The starting design is a 65-residue helical minibinder that rests its second and third helices, along with nearby loops, against a nucleotidyltransferase from Methanothermobacter.

Starting binder: MYNKKTVKEIKKLLKKNMEGEATKEFIDSLSAKELKRFAKAFLKDLRTFNKKDAKKLEKLLKKLD

Target: MRILTTPMCEGILRIAGVIGYHVTRKPEDEDADILFVLSETPVSGAVKLKLNTFPQIREAIGTVFRTVQEVDPASLRHSSVDEIDFEVCSPWWHDPAGLREMNSKIKVRVYSDFLREIVEDMGFTIVDLNEDFTVCPDYMELDCIRVPSHRNLPVDPVKRALFRYMYLERKLCTKL

Predicted complex (target, then binder):
């Protein structure tokens, strides 16, 4: 069984408990029985993962576990999804409803789909007019809160999400 | 209010375990209160790939309390 992934997805396989995977920077050039890549990767026949938000990361971990379990359960260190430590996906979840309620009072204009997903998960109200803040990715030359893109951040999806959420919390919330 | 040596040690440990210039600049800019919050969240992830540094970070965080 040849399980292949990329550096940006490797952390998901690690958390899911996949054993013996191979990491490549060029997934299009190698054969695999199972290939995990980011959803925007232009490769056919791969399992596509969205890793921008903590809920997406949690769902991706479950997808990786289920996919490998169906084909080769011997490649998993866990016999059940219940053995996976999902705590890493929930650094703020001890009162997520309260946090989201407070954030909903803050109006944010958002440039880009990935930032929109994060801002929505944090509970901010997305608007086109009368915003309290405007956010964009750092590769856009706009006068706004520029969120660092993947080039300047860790390749690991949990670290990258933690940074973006904490960065946005610091920039958008006055309660820190 | 917070021990400056402990804050500096936590920042150093986080930067050792997180790559990327934007991340390092962000960590350097954090107040002690912000750093404690960030480091507690990071500790959960750190335990999965560097248990030695996770134990060290946990001890340092207790000194901030």
């Amino acid at each position: 069984m040849r399980i292949l992934t990329t550096p940006m997805c490797e952390g998901i396989l690690r958390i899911a408990g996949v054993i013996g995977y191979h990491v490549t920077r060029k997934p299009e050039d190698e054969d695999a029985d199972i290939l995990f890549v980011l959803s925007e990767t232009p490769v056919s026949g791969a399992v596509k993962l969205k890793l921008n938000t903590f809920p997406q990361i949690r769902e991706a971990i479950g997808t990786v576990f289920r996919t490998v379990q169906e084909v080769d359960p011997a490649s998993l260190r866990h016999s059940s999804v219940d053995e996976i430590d999902f705590e890493v996906c929930s650094p703020w979840w001890h009162d997520p409803a309260g946090l989201r309620e407070m954030n909903s009072k803050i109006k944010v204009r958002v440039y880009s789909d990935f930032l929109r997903e994060i801002v929505e998960d944090m509970g901010f109200t997305i608007v086109d007019l009368n915003e309290d803040f405007t956010v964009c990715p750092d590769y856009m030359e706009l006068d706004c809160i520029r969120v660092p893109s993947h080039r300047n951040l860790p390749v690991d999806p949990v670290k990258r999400a933690l940074f973006r959420y904490m960065y946005l919390e610091r920039k958008l919330c006055t309660k820190l | 209010m917070y021990n400056k040596k402990t804050v500096k040690e936590i920042k150093k440990l986080l930067k050792k375990n997180m790559e990327g210039e934007a991340t390092k600049e962000f960590i350097d800019s954090l107040s002690a209160k912000e750093l404690k919050r960030f480091a507690k969240a990071f500790l959960k992830d750190l335990r999965t790939f560097n248990k030695k540094d996770a134990k060290k970070l946990e001890k340092l965080l207790k000194k901030l309390d």

Binder residues F26, F38 and F42 lie along the target helix bearing K159, L162, F163, M166 and R170, while binder E19 and A22 meet the target loop just before it. All structures and binding effects here are predicted by computation, not measured in a laboratory. Each trial modifies the incumbent, the best design so far.

## Trial 1: D45I

Problem: Would the D45I variant lose grip on the target?

Solution: No, its predicted grip tightens greatly. On the binder's third helix, D45 touches target V158 but lies near the like-charged D156. Isoleucine keeps the V158 contact and adds target L162, while binder F49 shifts from target K159 to D156. The gain probably comes from removing repulsion and covering a hydrophobic patch. This variant becomes the incumbent.

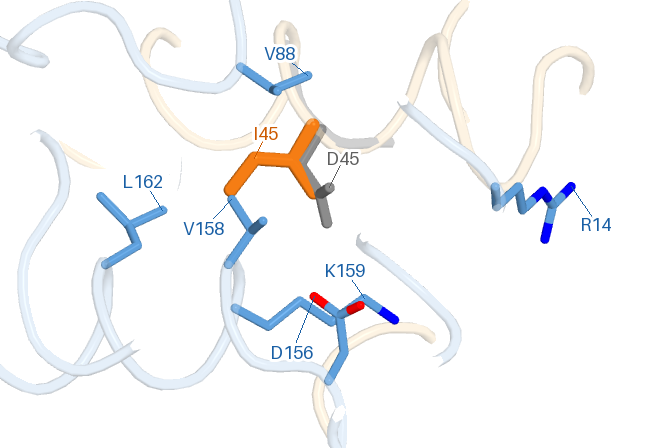
D45I, with the old side chain gray, the new one orange, and target residues including D156, V158 and L162 blue. Throughout, dashed lines are the polar contacts of just the one model drawn; the description keeps to bonds found in a majority of the models.

## Trial 2: S29D, F38Y, F49N

Problem: Do S29D, F38Y and F49N improve recognition of the target?

Solution: No, predicted recognition worsens, and the incumbent stays. Binder D29 gains a salt bridge to target R170, and Y38 hydrogen-bonds to that residue's backbone but leaves target L162. N49 trades phenylalanine's contacts with target G11, R14, I15 and D156 for K159. Lost nonpolar packing may outweigh the new polar bonds, though no single replacement can be blamed.

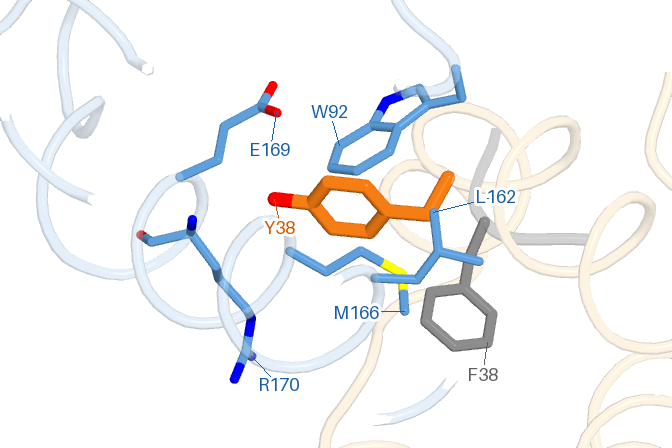
F38Y beside target W92, L162, M166 and R170.

## Trial 3: E19D

Problem: Is E19D worth pursuing for binding?

Solution: No, predicted binding is about the same, so the incumbent stays. Either acid in this binder loop touches target P154 and hydrogen-bonds to the V155 backbone, suggesting that glutamate's extra length is unnecessary.

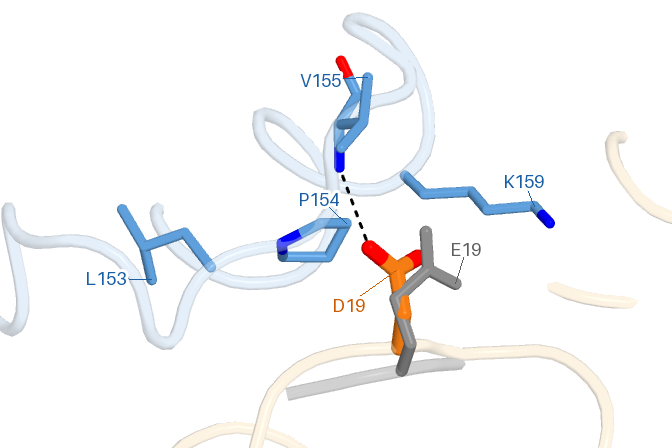
E19D beside target P154 and V155.

## Trial 4: R37W

Problem: Does R37W weaken or strengthen association with the target?

Solution: It is predicted to do neither, and is not kept. This third-helix position exchanges a salt bridge with target E169 for packing against M166, E169 and L176. Binder F26 and F38 also lose some hydrophobic contact, so gains and losses may cancel.

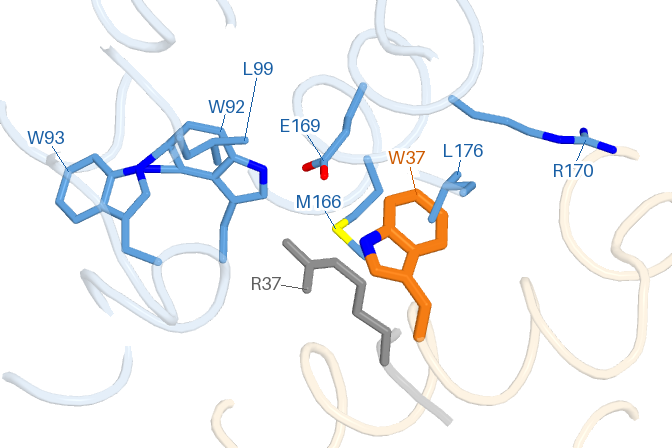
R37W near target M166, E169 and L176.

## Trial 5: E19D, E21K, L64V

Problem: Would E19D, E21K and L64V loosen the binder's grip?

Solution: No, its modelled grip stays about the same, and the incumbent remains. Binder position 19 keeps its contacts. Position 21 bonds to target N152 backbone to backbone, which may explain why reversing its charge is tolerated. Binder position 64, on the fourth helix, has no lasting target contact either way.

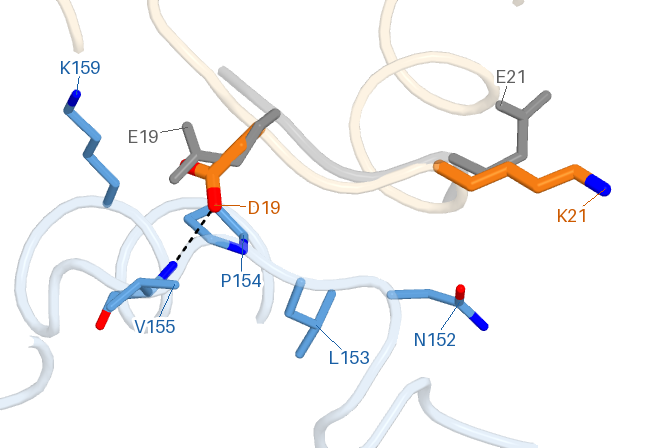
E19D and E21K along target N152, P154 and V155.

## Trial 6: L30I, K44R, T48I

Problem: Do L30I, K44R and T48I confer improved recognition?

Solution: No, computed recognition is essentially unaffected. Binder I30 touches target R170 as leucine does. On the third helix, R44 keeps the salt bridge to target E87 and adds one to D85, while I48 settles against target I15 and V88, which threonine only grazes. The contacts do not explain why these additions bring no benefit. The incumbent stays.

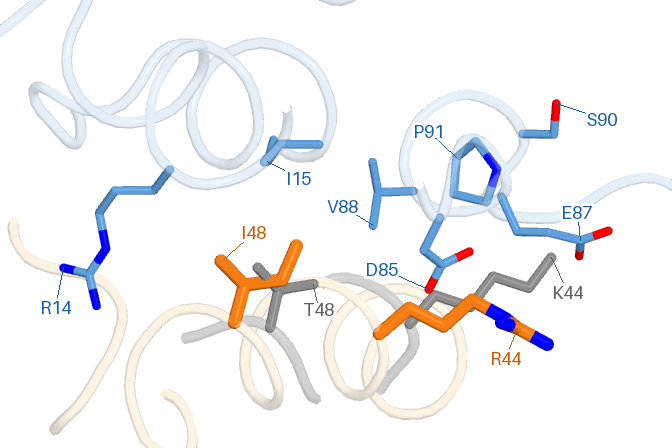
K44R and T48I near target I15, D85, E87 and V88.

## Trial 7: N17E, I45Y, L64M

Problem: Is the variant with N17E, I45Y and L64M worth pursuing?

Solution: No, it is predicted to bind worse and is dropped. Binder position 17 keeps its backbone bond to target K159, and 64 still makes no lasting contact. Y45 leaves target L162 and reaches V88, D156 and K159, while binder A22 loses target N152. Tyrosine may fit the patch less well than isoleucine, but its effect is not isolated.

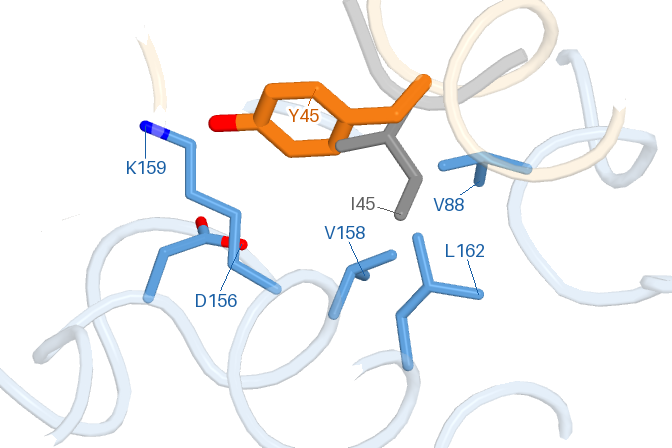
I45Y among target V88, D156, V158, K159 and L162.

## Trial 8: E19M, G20H, R37S

Problem: Do E19M, G20H and R37S weaken or strengthen the association?

Solution: They weaken it greatly in the prediction, and the incumbent stays. In the incumbent, E19 meets target P154 and V155, G20 skims target N152 and L153, and R37 pairs with target E169. The variant cannot be placed reliably, so its contacts are unknown. The loop may need glycine's backbone freedom, since other replacements at 19 and 37 are tolerated, but this is conjecture.

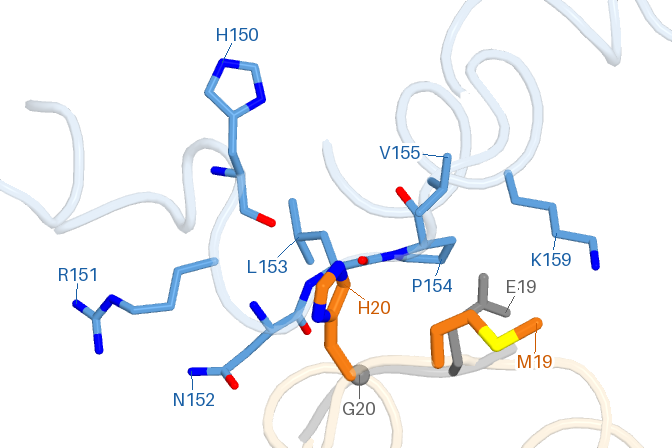
G20H and E19M, laid onto the incumbent's pose, near target N152, L153, P154 and V155.

## Trial 9: T23S, A41G, F42L

Problem: Would a variant with T23S, A41G and F42L lose grip?

Solution: No, its predicted grip tightens, and it becomes the incumbent. On the second helix, S23 keeps threonine's contact with target F163. On the third, G41 only brushes target W92 and L162, whereas alanine rests against L162. Binder L42 retains target L162 but gives up K159. Smaller side chains may let the helices seat better, although the contacts show no clear cause and the credit belongs to the set.

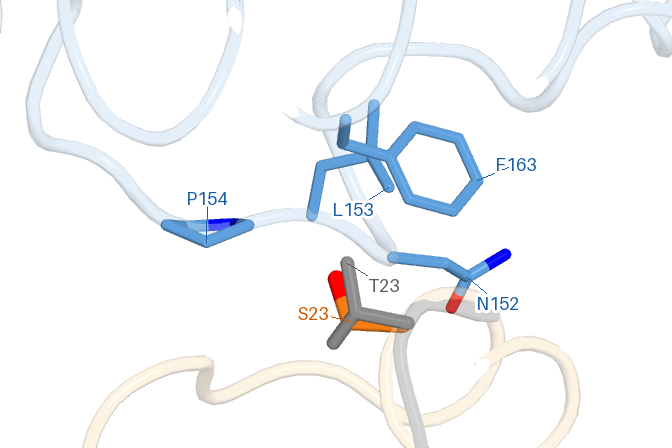
T23S near target P154 and F163.

## Trial 10: K5E, M18F, G41A

Problem: Do K5E, M18F and G41A improve recognition?

Solution: No, modelled recognition worsens, so none is kept. Binder position 5 makes no lasting contact. F18 adds target F163 to methionine's contacts, and A41 returns to target L162. Nearby, binder E21 loses its backbone bond to target N152, and A22 loses target P148. Extra bulk at 18, 41 or both may disturb the fit.

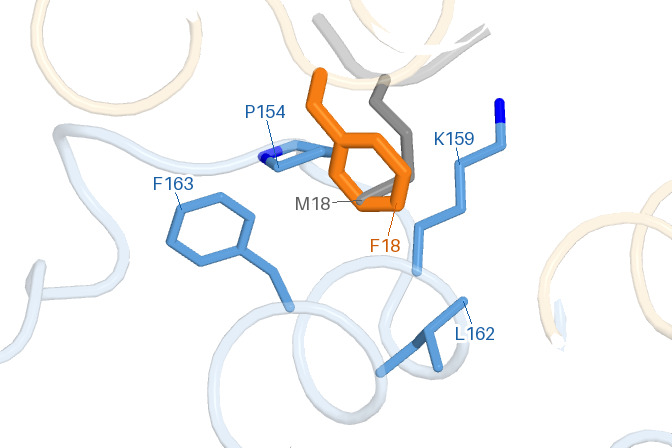
M18F beside target P154, K159 and F163.

## Trial 11: S23A, L30G, F49Q

Problem: Are S23A, L30G and F49Q worth pursuing together?

Solution: Not for binding, which is predicted to be about unchanged. Binder A23 still touches target F163, but G30 nearly lets go of target R170. Q49 replaces the ring's packing around target R14 and I15 with a hydrogen bond to D156. That bond and a new one from the binder's F26 backbone to target R170 may offset the losses. The incumbent stays.

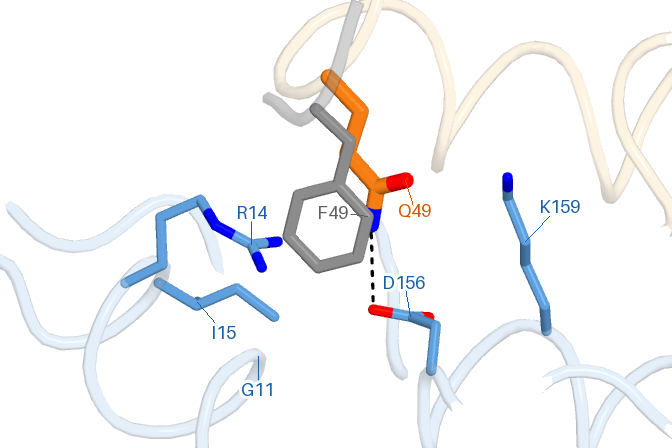
F49Q near target G11, R14, I15 and D156.

## Trial 12: I45K

Problem: Does I45K weaken or strengthen the association?

Solution: It sharply weakens the computed association, so isoleucine stays. Lysine still touches target V158 and L162, and extends to hydrogen-bond with the backbone of target V88 and S90. Those bonds probably cannot repay the cost of placing a charge in nonpolar surroundings. Binder T48 and F49 also lose contacts.

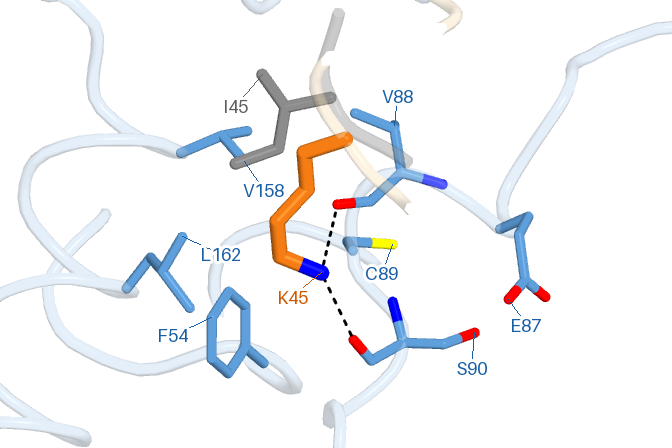
I45K among target F54, V88, S90, V158 and L162.

## Trial 13: F38I, L42V, T48S

Problem: Would F38I, L42V and T48S cost the binder grip?

Solution: Yes, its predicted grip loosens, and the incumbent remains. All three shrink third-helix side chains. I38 keeps target M166 but loses L162, V42 touches both, and S48 trades target I15 for a hydrogen bond to D85. Thinner hydrophobic packing is a plausible cause, though the effects cannot be separated.

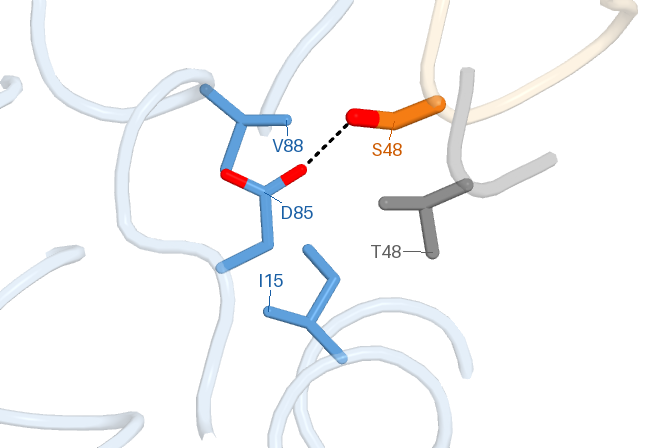
T48S near target I15, D85 and V88.

## Trial 14: G41I

Problem: Does G41I confer improved recognition?

Solution: No, recognition is predicted to worsen, and glycine stays. Isoleucine presses against target W92 and L162, which glycine hardly reaches, while binder I45 loses target K159. This lone replacement suggests that a bulky, branched side chain here hinders the helix's close approach.

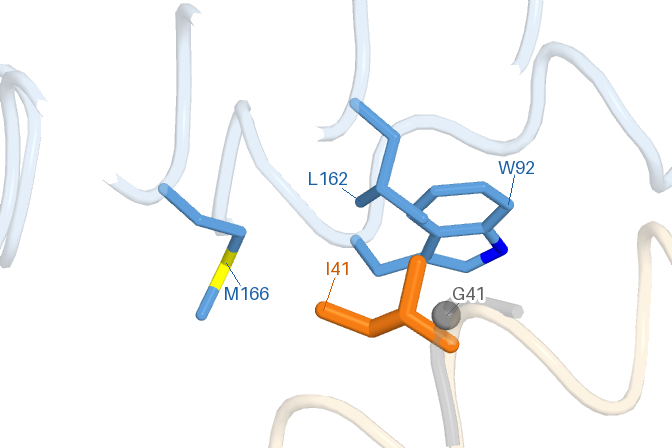
G41I beside target W92, L162 and M166.

## Trial 15: T6V, A22D, F49Y

Problem: Is the variant with T6V, A22D and F49Y worth pursuing?

Solution: Not for binding, which is expected to stay about level, so the incumbent stands. Binder position 6 makes no lasting contact. D22 keeps alanine's contacts with target P148 and N152 but approaches the like-charged D138. Y49 preserves the ring's packing, adds target K159 and hydrogen-bonds to D156. These effects may cancel, or each may be small.

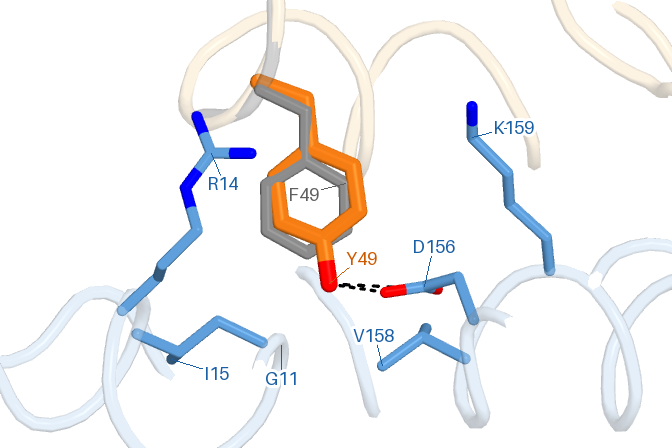
F49Y near target R14, I15, D156 and K159.

## What the target wants

The best design carries T23S, A41G, F42L and D45I, and is predicted to bind far better than the starting one.

Final binder: MYNKKTVKEIKKLLKKNMEGEASKEFIDSLSAKELKRFAKGLLKILRTFNKKDAKKLEKLLKKLD

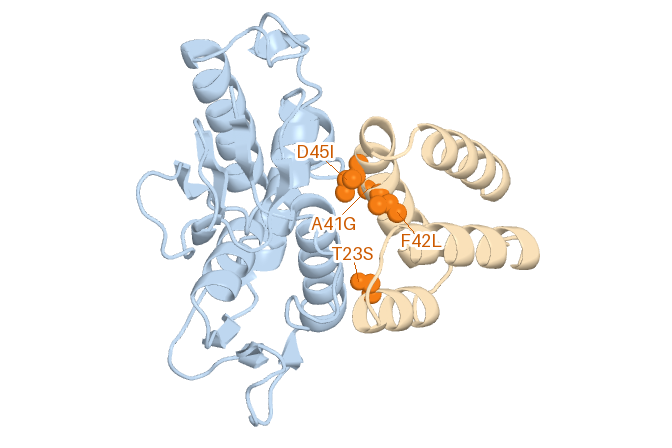
The final complex, with the target pale blue, the binder pale orange, and side chains that differ from the start as orange spheres.

The predictions most clearly favor an aliphatic side chain, here isoleucine, at binder position 45, against target V158 and L162. Aspartate and lysine both fare far worse. They also favor glycine over isoleucine at 41, facing target W92 and L162. Serine at 23 and leucine at 42 are supported only as a set with that glycine.

Binder F26 and F38 supply aromatic packing across target L162, F163, M166 and Y167. F26 is never varied, and both variants that replace F38 fare worse, though each has other replacements. Around this core, the binder's backbone at 21 and 22 bonds to target N152, while binder E34, R37 and K44 pair with target R170, E169 and E87, respectively. Binder positions 19, 21, 30, 37 and 49 tolerate some variation.

Overall, the predictions favor preserving the hydrophobic core, avoiding charge at 45 and bulk at 41, and treating larger residues at loop positions 18 and 20 with caution.